# Design review: an antibody Fv against a glycerol dehydratase reactivase subunit

The target is a glycerol dehydratase reactivase beta/small subunit family protein from Enterobacterales.

Target sequence: MQNLGIPKPPAVHLFYDEKIVSNDIIFQICMGLEEQGVPCQTSLQNTGESALQLGQRAARSSALRVGLGVSALGEAVLTHAQLPIDQALRSCAPESSLRKLRNIGANAGQLVKVIPFSEAT

Starting Fv, numbered sequentially along each chain: VH: QVQLVQSGAEVKKPGSSVKVSCKASGGSFSDDIIHWVRQAPGQGLEYLGYIIPIIGFKNYNEKFKGRVTITADKSTSTAYMELSSLRSEDTAVYYCARELLSSSSLGIAYWGQGTMVTVSS VL: DVVMTQSPLSLPVTLGQPASISCRSSQSLVDYRGNSNLYWFQQRPGQSPRRLIYKASNRASGVPDRFSGSGSGTDFTLKISRVEAEDVGVYYCMQDDELKPTFGQGTKLEIK

The two are predicted to dock like this:
Amino acid sequence: MQNLGIPKPPAVHLFYDEKIVSNDIIFQICMGLEEQGVPCQTSLQNTGESALQLGQRAARSSALRVGLGVSALGEAVLTHAQLPIDQALRSCAPESSLRKLRNIGANAGQLVKVIPFSEAT
Amino acid sequence: QVQLVQSGAEVKKPGSSVKVSCKASGGSFSDDIIHWVRQAPGQGLEYLGYIIPIIGFKNYNEKFKGRVTITADKSTSTAYMELSSLRSEDTAVYYCARELLSSSSLGIAYWGQGTMVTVSS
Amino acid sequence: DVVMTQSPLSLPVTLGQPASISCRSSQSLVDYRGNSNLYWFQQRPGQSPRRLIYKASNRASGVPDRFSGSGSGTDFTLKISRVEAEDVGVYYCMQDDELKPTFGQGTKLEIK
């Protein structure tokens, strides 16, 4: 998205591995955030970090203090900057369904709004 | 050194509400996750929900849809669990339990003494 | 929800003999670090639960070394090498994946 000189709104940050198995994973997570009305800013990473490590860095870089990390194999983690570095609030295993991936995005928005998490059904 | 002290036993009528308190000592309350668990007479442990006071986030077991409310007061290091629309099946000992964010991996480490709630006509 | 299944549900044991309690989860409990999010608690009669084992195999502070945990993934075991009278009570396994704890049904240990 091109910067038009207007400050970007605060967003949940999503850091993902450049070698990600499918970009549909990122799309579904972002759709879940959009359903919650919470902006998401994605950032490609080439560090080889775990999903949890990526998620913690994403949370610490976010003005909303909420971050998502997605590993190369498609593991996704949701966390918060004020939690310990090794604490996840939610995760999706590799090869999780698109519905579960969309739900962890929705959970990120719910965390920002401080409302209980929905569950994938 | 870490202690959880709960409020005293209560006898309630069906349809009313109960609010159990759990005061923590021996560390920063806002670094904790406070869990709530109940145990009906002669039965196993049943999970109710938790609060993470440092971020204000709470989540509940879906079974208790809309009947449970968990809160915390950081200034008094006290968590609360309120259960509404009480039924005889809610007769149980209610425990609070503490998980330390700063000691990740240890899980639920400390349990309160329990609060007996009896629901009878 | 992750279902935790304990066996046996009732465990009579002769004093001084070993005891073994099984816990099985409906899905793998292995986290990103390779640890299993499986915990064991002891509840003596009339008392609150007490943590025995964390992350499947780590003995909590103050727990006698006759208690040990083992297993990974979906199958876990709590062992007591030599049962003492004070070990009477109910033992629970619990998983805590994604802060959505669920408990096994409990195993009541009794001296026969």
């Amino acid at each position: 998205m091109q910067n038009l000189g207007i400050p970007k709104p605060p967003a949940v940050h999503l850091f993902y591995d450049e070698k990600i198995v499918s970009n549909d994973i990122i799309f579904q997570i972002c759709m879940g955030l959009e359903e919650q009305g919470v902006p998401c800013q994605t950032s490609l990473q080439n560090t080889g970090e775990s999903a949890l490590q990526l998620g913690q860095r994403a949370a610490r870089s976010s003005a909303l203090r909420v971050g998502l990390g997605v590993s190369a194999l498609g593991e996704a983690v949701l966390t918060h900057a004020q939690l310990p570095i090794d604490q996840a609030l939610r995760s999706c295993a590799p090869e999780s369904s698109l519905r579960k991936l969309r739900n962890i995005g929705a959970n990120a928005g719910q965390l920002v709004k401080v409302i209980p998490f929905s569950e994938a059904t | 050194q870490v202690q959880l002290v709960q409020s005293g036993a209560e006898v309630k009528k069906p349809g009313s509400s109960v609010k159990v308190s759990c005061k923590a000592s021996g560390g920063s309350f806002s670094d904790d996750i406070i869990h709530w668990v109940r145990q009906a007479p002669g039965q196993g442990l049943e999970y109710l929900g938790y609060i993470i006071p440092i971020i204000g986030f709470k989540n509940y077991n879906e079974k208790f849809k809309g009947r449970v409310t968990i809160t915390a007061d950081k200034s008094t290091s006290t968590a609360y669990m309120e259960l509404s629309s009480l039924r005889s099946e809610d007769t149980a000992v209610y425990y609070c339990a503490r998980e330390l964010l700063s000691s990740s991996s240890l899980g639920i480490a400390y349990w309160g003494q329990g609060t007996m709630v009896t629901v009878s006509s | 929800d992750v279902v935790m299944t304990q066996s046996p549900l009732s465990l009579p044991v002769t004093l001084g003999q070993p005891a073994s309690i099984s816990c099985r989860s409906s899905q793998s409990l292995v986290d990103y670090r390779g640890n299993s999010n499986l915990y064991w608690f002891q509840q003596r009669p009339g008392q609150s639960p007490r943590r025995l084992i964390y992350k499947a195999s780590n003995r909590a502070s103050g727990v006698p070394d006759r208690f040990s945990g083992s297993g990974s993934g979906t199958d876990f075991t709590l062992k007591i090498s030599r049962v003492e009278a004070e070990d009477v009570g109910v033992y629970y396994c619990m998983q805590d994946d994604e802060l959505k704890p669920t408990f096994g049904q409990g195993t009541k240990l009794e001296i026969k």

Every structure and binding outcome here comes from computation, not measurement.

## Valine in place of VH Asn59

VH Asn59, in CDR-H2, hydrogen-bonds to the backbone of target Phe117. Swapping it for valine greatly loosens the binder's predicted grip, so the starting design remains the parent sequence, the best so far.

The variant cannot be placed reliably on the target. Valine has no polar side chain to offer that backbone, and its branching close to the main chain may fit poorly here.

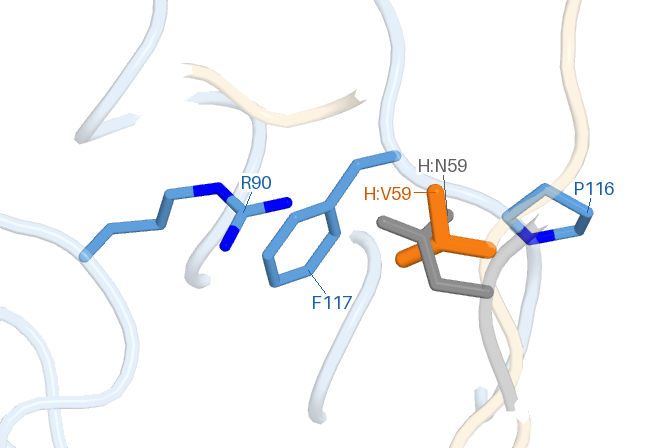
Valine (orange) in place of VH Asn59 (gray), with target Arg90, Pro116 and Phe117 in blue. Dashes in these pictures mark polar contacts in a single prediction; some don't hold up in repeat predictions, and the text doesn't count them.

## Tryptophan in place of VH Asn59, alanine in place of VL Glu98

This variant replaces the same asparagine along with VL Glu98 in CDR-L3, which forms a salt bridge with target Arg90 and a hydrogen bond with target Ser91. The model suggests that affinity stays about where it was, and neither swap is kept.

Both new residues only graze the target. The pose shifts, bringing VH Ile55 against target Leu83, VH Leu101 against target Gln87 and VL Tyr32 against target Ser91. These contacts may offset the lost polar bonds.

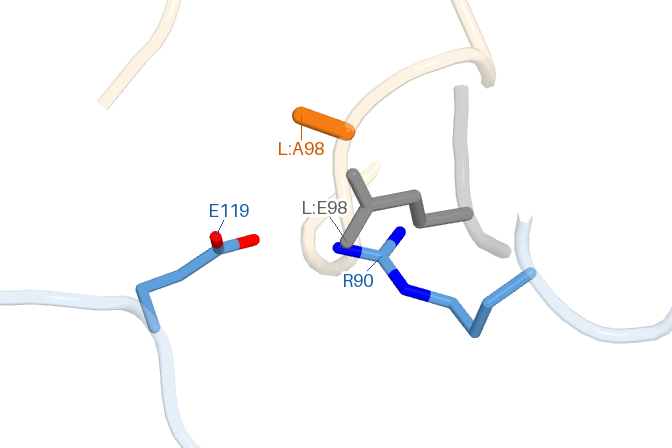
Alanine in place of VL Glu98 near target Arg90 and Glu119, with the old binder laid onto the new pose.

## Aspartate in place of VL Tyr32

VL Tyr32, in CDR-L1, rests against Leu52 in a target helix. With aspartate there, predicted affinity goes down, and the tyrosine stays.

No dependable pose emerges, but a short, charged side chain is probably a poor substitute for a broad ring beside leucine.

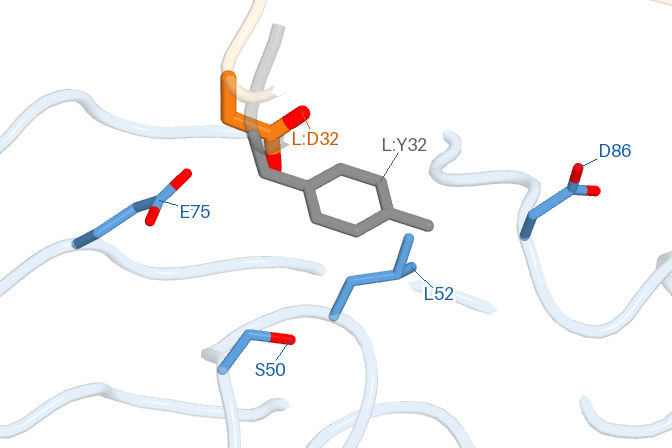
Aspartate in place of VL Tyr32, with target Leu52, Glu75 and Asp86.

## Tyrosine in place of VH Phe57, proline in place of VL Lys100

VH Phe57, in CDR-H2, lies against target Leu111 and Phe117. VL Lys100, in CDR-L3, pairs with target Glu119 while touching the like-charged target Arg90. When both swaps enter the parent sequence, modelled binding declines sharply, and both are dropped.

The pose is uncertain, and either swap could be responsible. Tyrosine adds a hydroxyl at a hydrophobic patch, while proline removes a charge and constrains the loop.

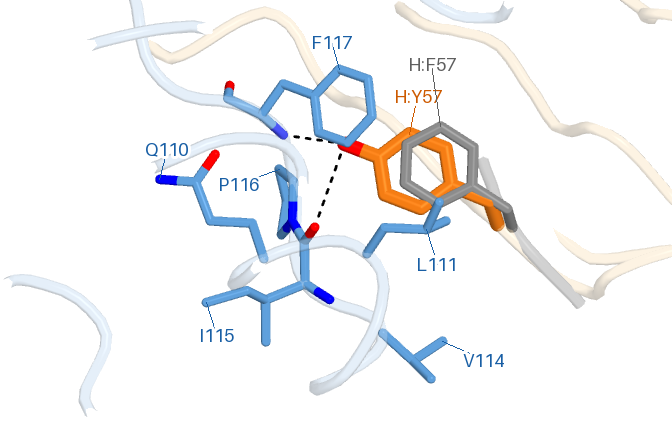
Tyrosine in place of VH Phe57, with target Leu111, Pro116 and Phe117.

## Aspartate in place of VH Asn59

This swap puts a carboxylate where the asparagine amide meets the backbone of target Phe117. It strengthens predicted binding, and VH Asp59 joins the parent sequence.

Aspartate keeps the backbone hydrogen bond and also contacts target Pro116. Elsewhere, VL Arg33 gains a hydrogen bond to the backbone of target Asp86. A plausible reading is that aspartate preserves asparagine's shape while adding a charge suited to nearby target Arg90.

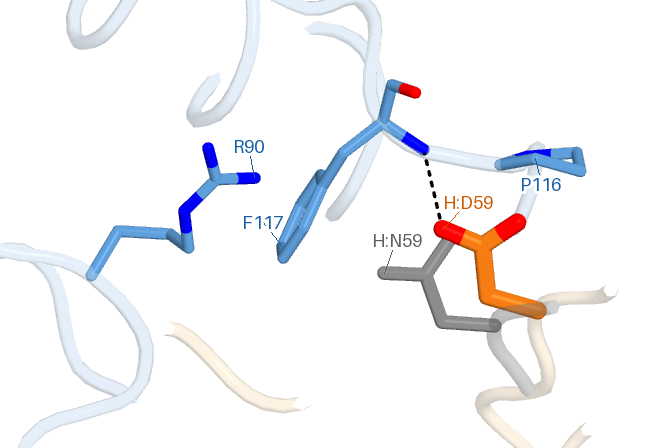
Aspartate in place of VH Asn59, with target Arg90, Pro116 and Phe117.

## Valine in place of VH Ile55

VH Ile55, in CDR-H2, sits against target His80 and Gln82, where a strand gives way to a loop. When you put valine there, expected affinity falls steeply, so isoleucine is retained.

There is no trustworthy pose to inspect. Valine is just one carbon smaller, which suggests that this site needs isoleucine's full reach.

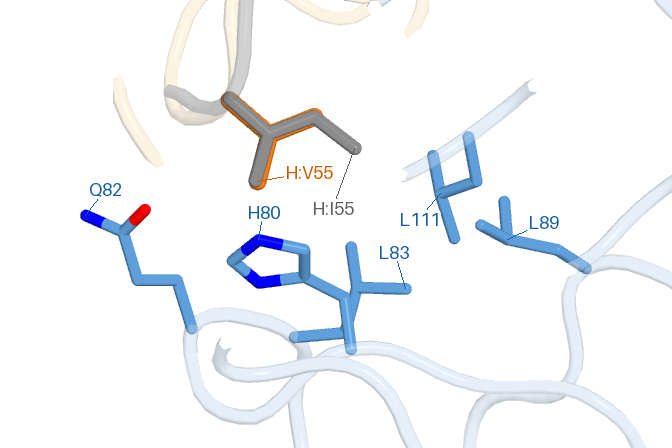
Valine in place of VH Ile55, with target His80, Gln82 and Leu83.

## Tyrosine in place of VH Ile55

Here an aromatic ring replaces the isoleucine that meets target His80 and Gln82. The binder's computed grip is much loosened, and the swap is discarded.

Again the pose is unresolved. With both a smaller and a larger residue faring badly, the site appears to demand a close match in shape.

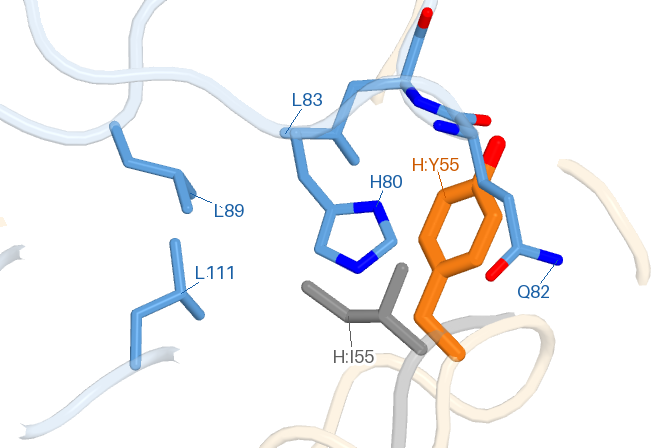
Tyrosine in place of VH Ile55 near target His80, Gln82 and Leu83, with the variant laid onto the earlier pose.

## Tryptophan in place of VH Phe57, glycine in place of VL Tyr32

In the current parent sequence, VH Phe57 contacts target Leu111 and Phe117, while VL Tyr32 leans on target Glu75. The model suggests that these swaps leave affinity far lower than before, and neither is carried forward.

The model settles on no convincing pose. Tryptophan may crowd the hydrophobic patch, and glycine may slacken CDR-L1, but their effects cannot be separated.

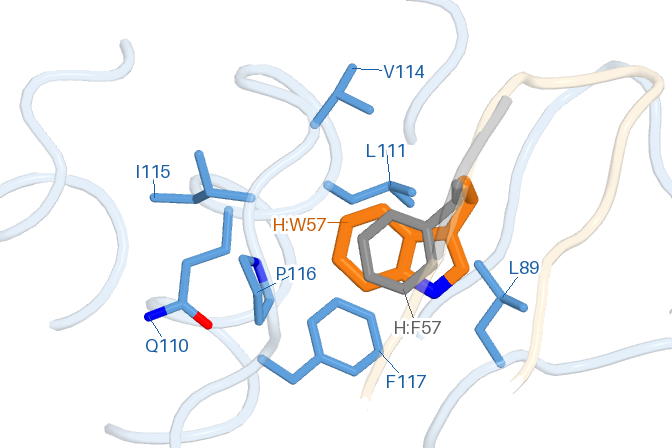
Tryptophan in place of VH Phe57, with target Leu89, Leu111 and Phe117.

## Leucine in place of VH Phe57, asparagine in place of VH Asp59

This variant removes the ring beside target Leu111 and Phe117, and restores asparagine where aspartate meets target Pro116 and Phe117. Under these swaps, predicted affinity goes far down, and the parent sequence stands.

Both new residues keep those contacts, and leucine also reaches target Leu89, though VL Arg33 loses its bond to the backbone of target Asp86. The contacts hardly explain so large a drop. Undoing the aspartate probably costs something, and leucine may fill the patch less well than a ring.

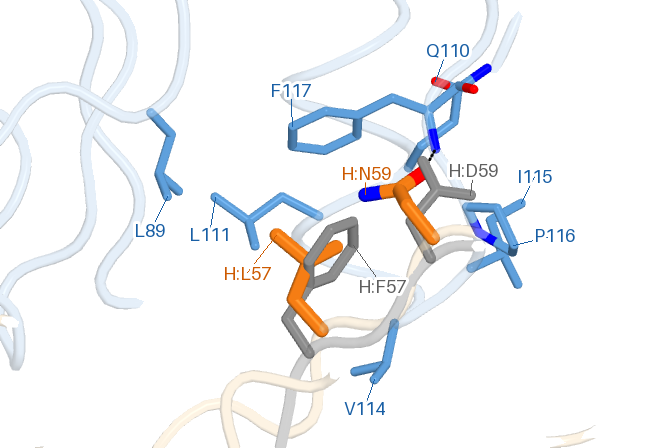
Leucine in place of VH Phe57 and asparagine in place of VH Asp59, with target Leu89, Leu111, Pro116 and Phe117.

## Alanine in place of VL Tyr32

This swap trims the side chain touching target Glu75 to a methyl group. When it is introduced, modelled binding declines, and tyrosine is kept.

Alanine makes no lasting contact. The hydrogen bonds from VH Asp59 and VL Arg33 to the target backbone also disappear, so the ring may help seat the whole Fv.

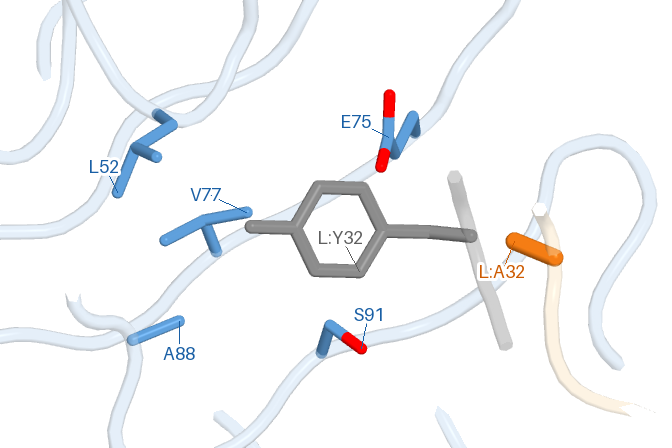
Alanine in place of VL Tyr32, with target Leu52, Glu75 and Ser91.

## Arginine in place of VH Leu106

VH Leu106, in CDR-H3, has no consistent contact with the target. Arginine here strengthens predicted binding and joins VH Asp59 in the parent sequence.

The arginine lies along target Gln87 and hydrogen-bonds to the backbone of target Ala88. VH Asp31 now meets target Pro84, and VL Tyr32 meets target Ala93, while hydrogen bonds from VH Asp59, VH Ser104 and VL Arg33 are lost. The gain likely comes from a long, positive side chain reaching a polar loop that leucine does not engage.

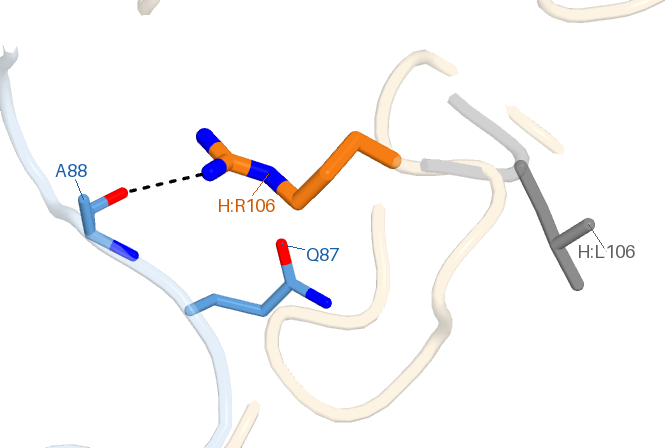
Arginine in place of VH Leu106 near target Gln87 and Ala88, with the old binder laid onto the new pose.

## Tyrosine in place of VH Ile54

VH Ile54, in CDR-H2, touches target Gln82. When you put tyrosine there, expected affinity falls a long way, and the swap is set aside.

Tyrosine still touches target Gln82, and VL Tyr32 parts from target Ala93. These modest changes leave the size of the loss unexplained.

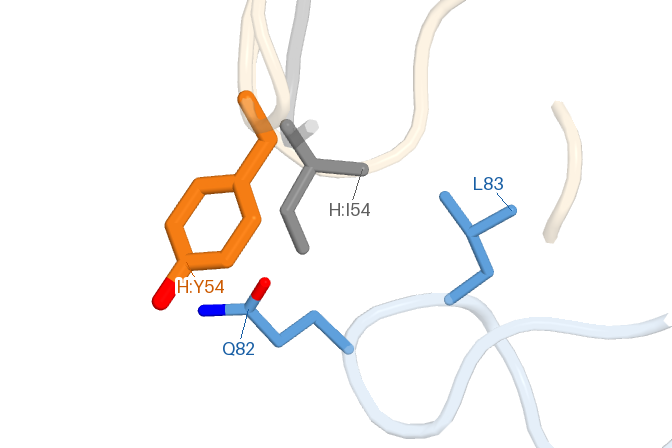
Tyrosine in place of VH Ile54, with target Gln82 and Leu83.

## Glycine in place of VH Ser102

VH Ser102, in CDR-H3, only brushes target Pro84 and Asp86. With glycine there, the binder's predicted grip stays much as it was, and serine remains.

Glycine skims target Pro84 and Gln87, while VH Asp31 loses touch with target Pro84. The serine side chain seems to contribute little.

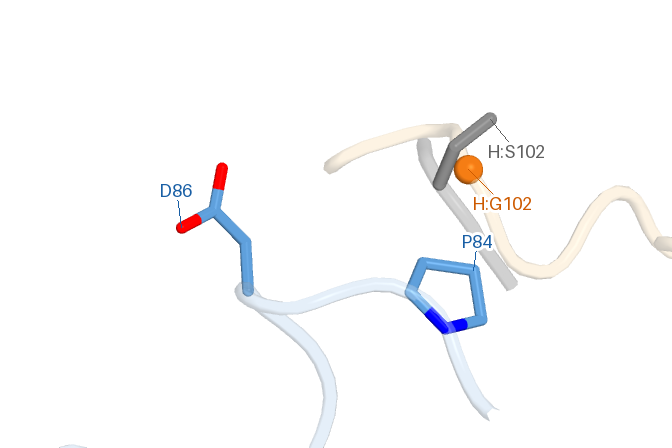
Glycine in place of VH Ser102, with target Pro84 and Asp86.

## Lysine in place of VL Asn37, aspartate in place of VL Glu98

VL Asn37, in CDR-L1, makes no stable target contact, whereas VL Glu98 hydrogen-bonds along the target strand at Arg90 and Ser91. The model suggests that the paired swaps leave affinity higher than before, and both are kept.

Lysine also finds no steady partner, and aspartate preserves glutamate's contacts. The pose shifts, however. VH Asp59 forms a salt bridge with target Arg90 and regains its bond to the backbone of target Phe117, and VH Ile52 meets target Leu83. VH Phe57 leaves target Val114 and Ile115, and VH Asp31 leaves target Pro84. The shorter acid may help reseat the Fv, but neither swap is tested alone.

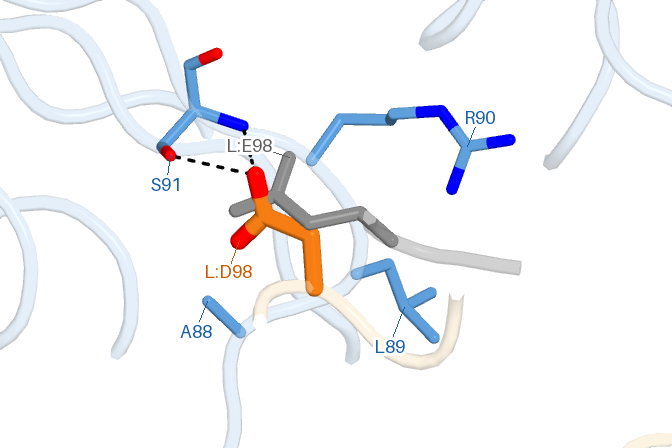
Aspartate in place of VL Glu98, with target Ala88, Leu89, Arg90 and Ser91.

## VH Asp59, VH Arg106, VL Lys37 and VL Asp98 together

The best design in the series carries these four swaps. It is predicted to bind far better than the start, with a confidently modelled interface.

Final sequence: VH: QVQLVQSGAEVKKPGSSVKVSCKASGGSFSDDIIHWVRQAPGQGLEYLGYIIPIIGFKDYNEKFKGRVTITADKSTSTAYMELSSLRSEDTAVYYCARELLSSSSRGIAYWGQGTMVTVSS VL: DVVMTQSPLSLPVTLGQPASISCRSSQSLVDYRGNSKLYWFQQRPGQSPRRLIYKASNRASGVPDRFSGSGSGTDFTLKISRVEAEDVGVYYCMQDDDLKPTFGQGTKLEIK

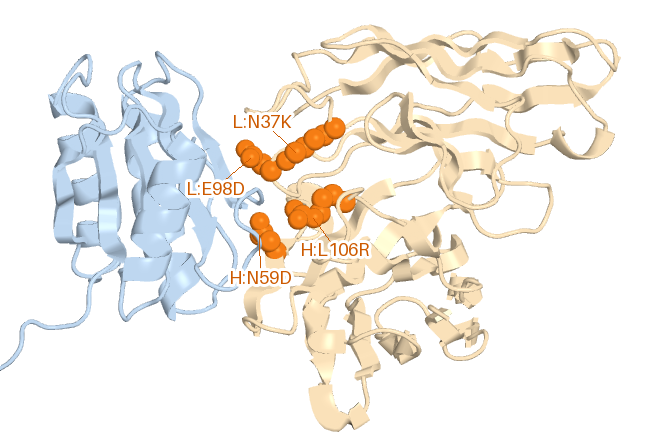
The final complex, with the target pale blue, the binder pale orange and the side chains that differ from the start as orange spheres.

## What this target wants from a binder

The predictions favor closely fitted hydrophobic residues in CDR-H2: VH Ile55 against target His80 and Gln82, and VH Phe57 against target Leu111, Pro116 and Phe117. They also favor a broad ring at VL Tyr32, which finishes beside target Leu52, Gln53 and Asp86.

Around these, they favor complementary charges and backbone hydrogen bonds. A short acid, VH Asp59, engages target Arg90 and the Phe117 backbone. VH Arg106 and VL Arg33 both pair with target Asp86 in the final model, and VL Lys100 pairs with target Glu119. VL Asp98 bonds to the target strand at Arg90 and Ser91, though its benefit is seen only alongside VL Lys37.

The predictions argue against resizing VH Ile55, putting tyrosine at VH 54 or valine at VH 59, and stripping the ring from VL Tyr32. Every variant replacing VH Phe57 also fares badly, though each carries a second swap, so phenylalanine is the cautious choice there.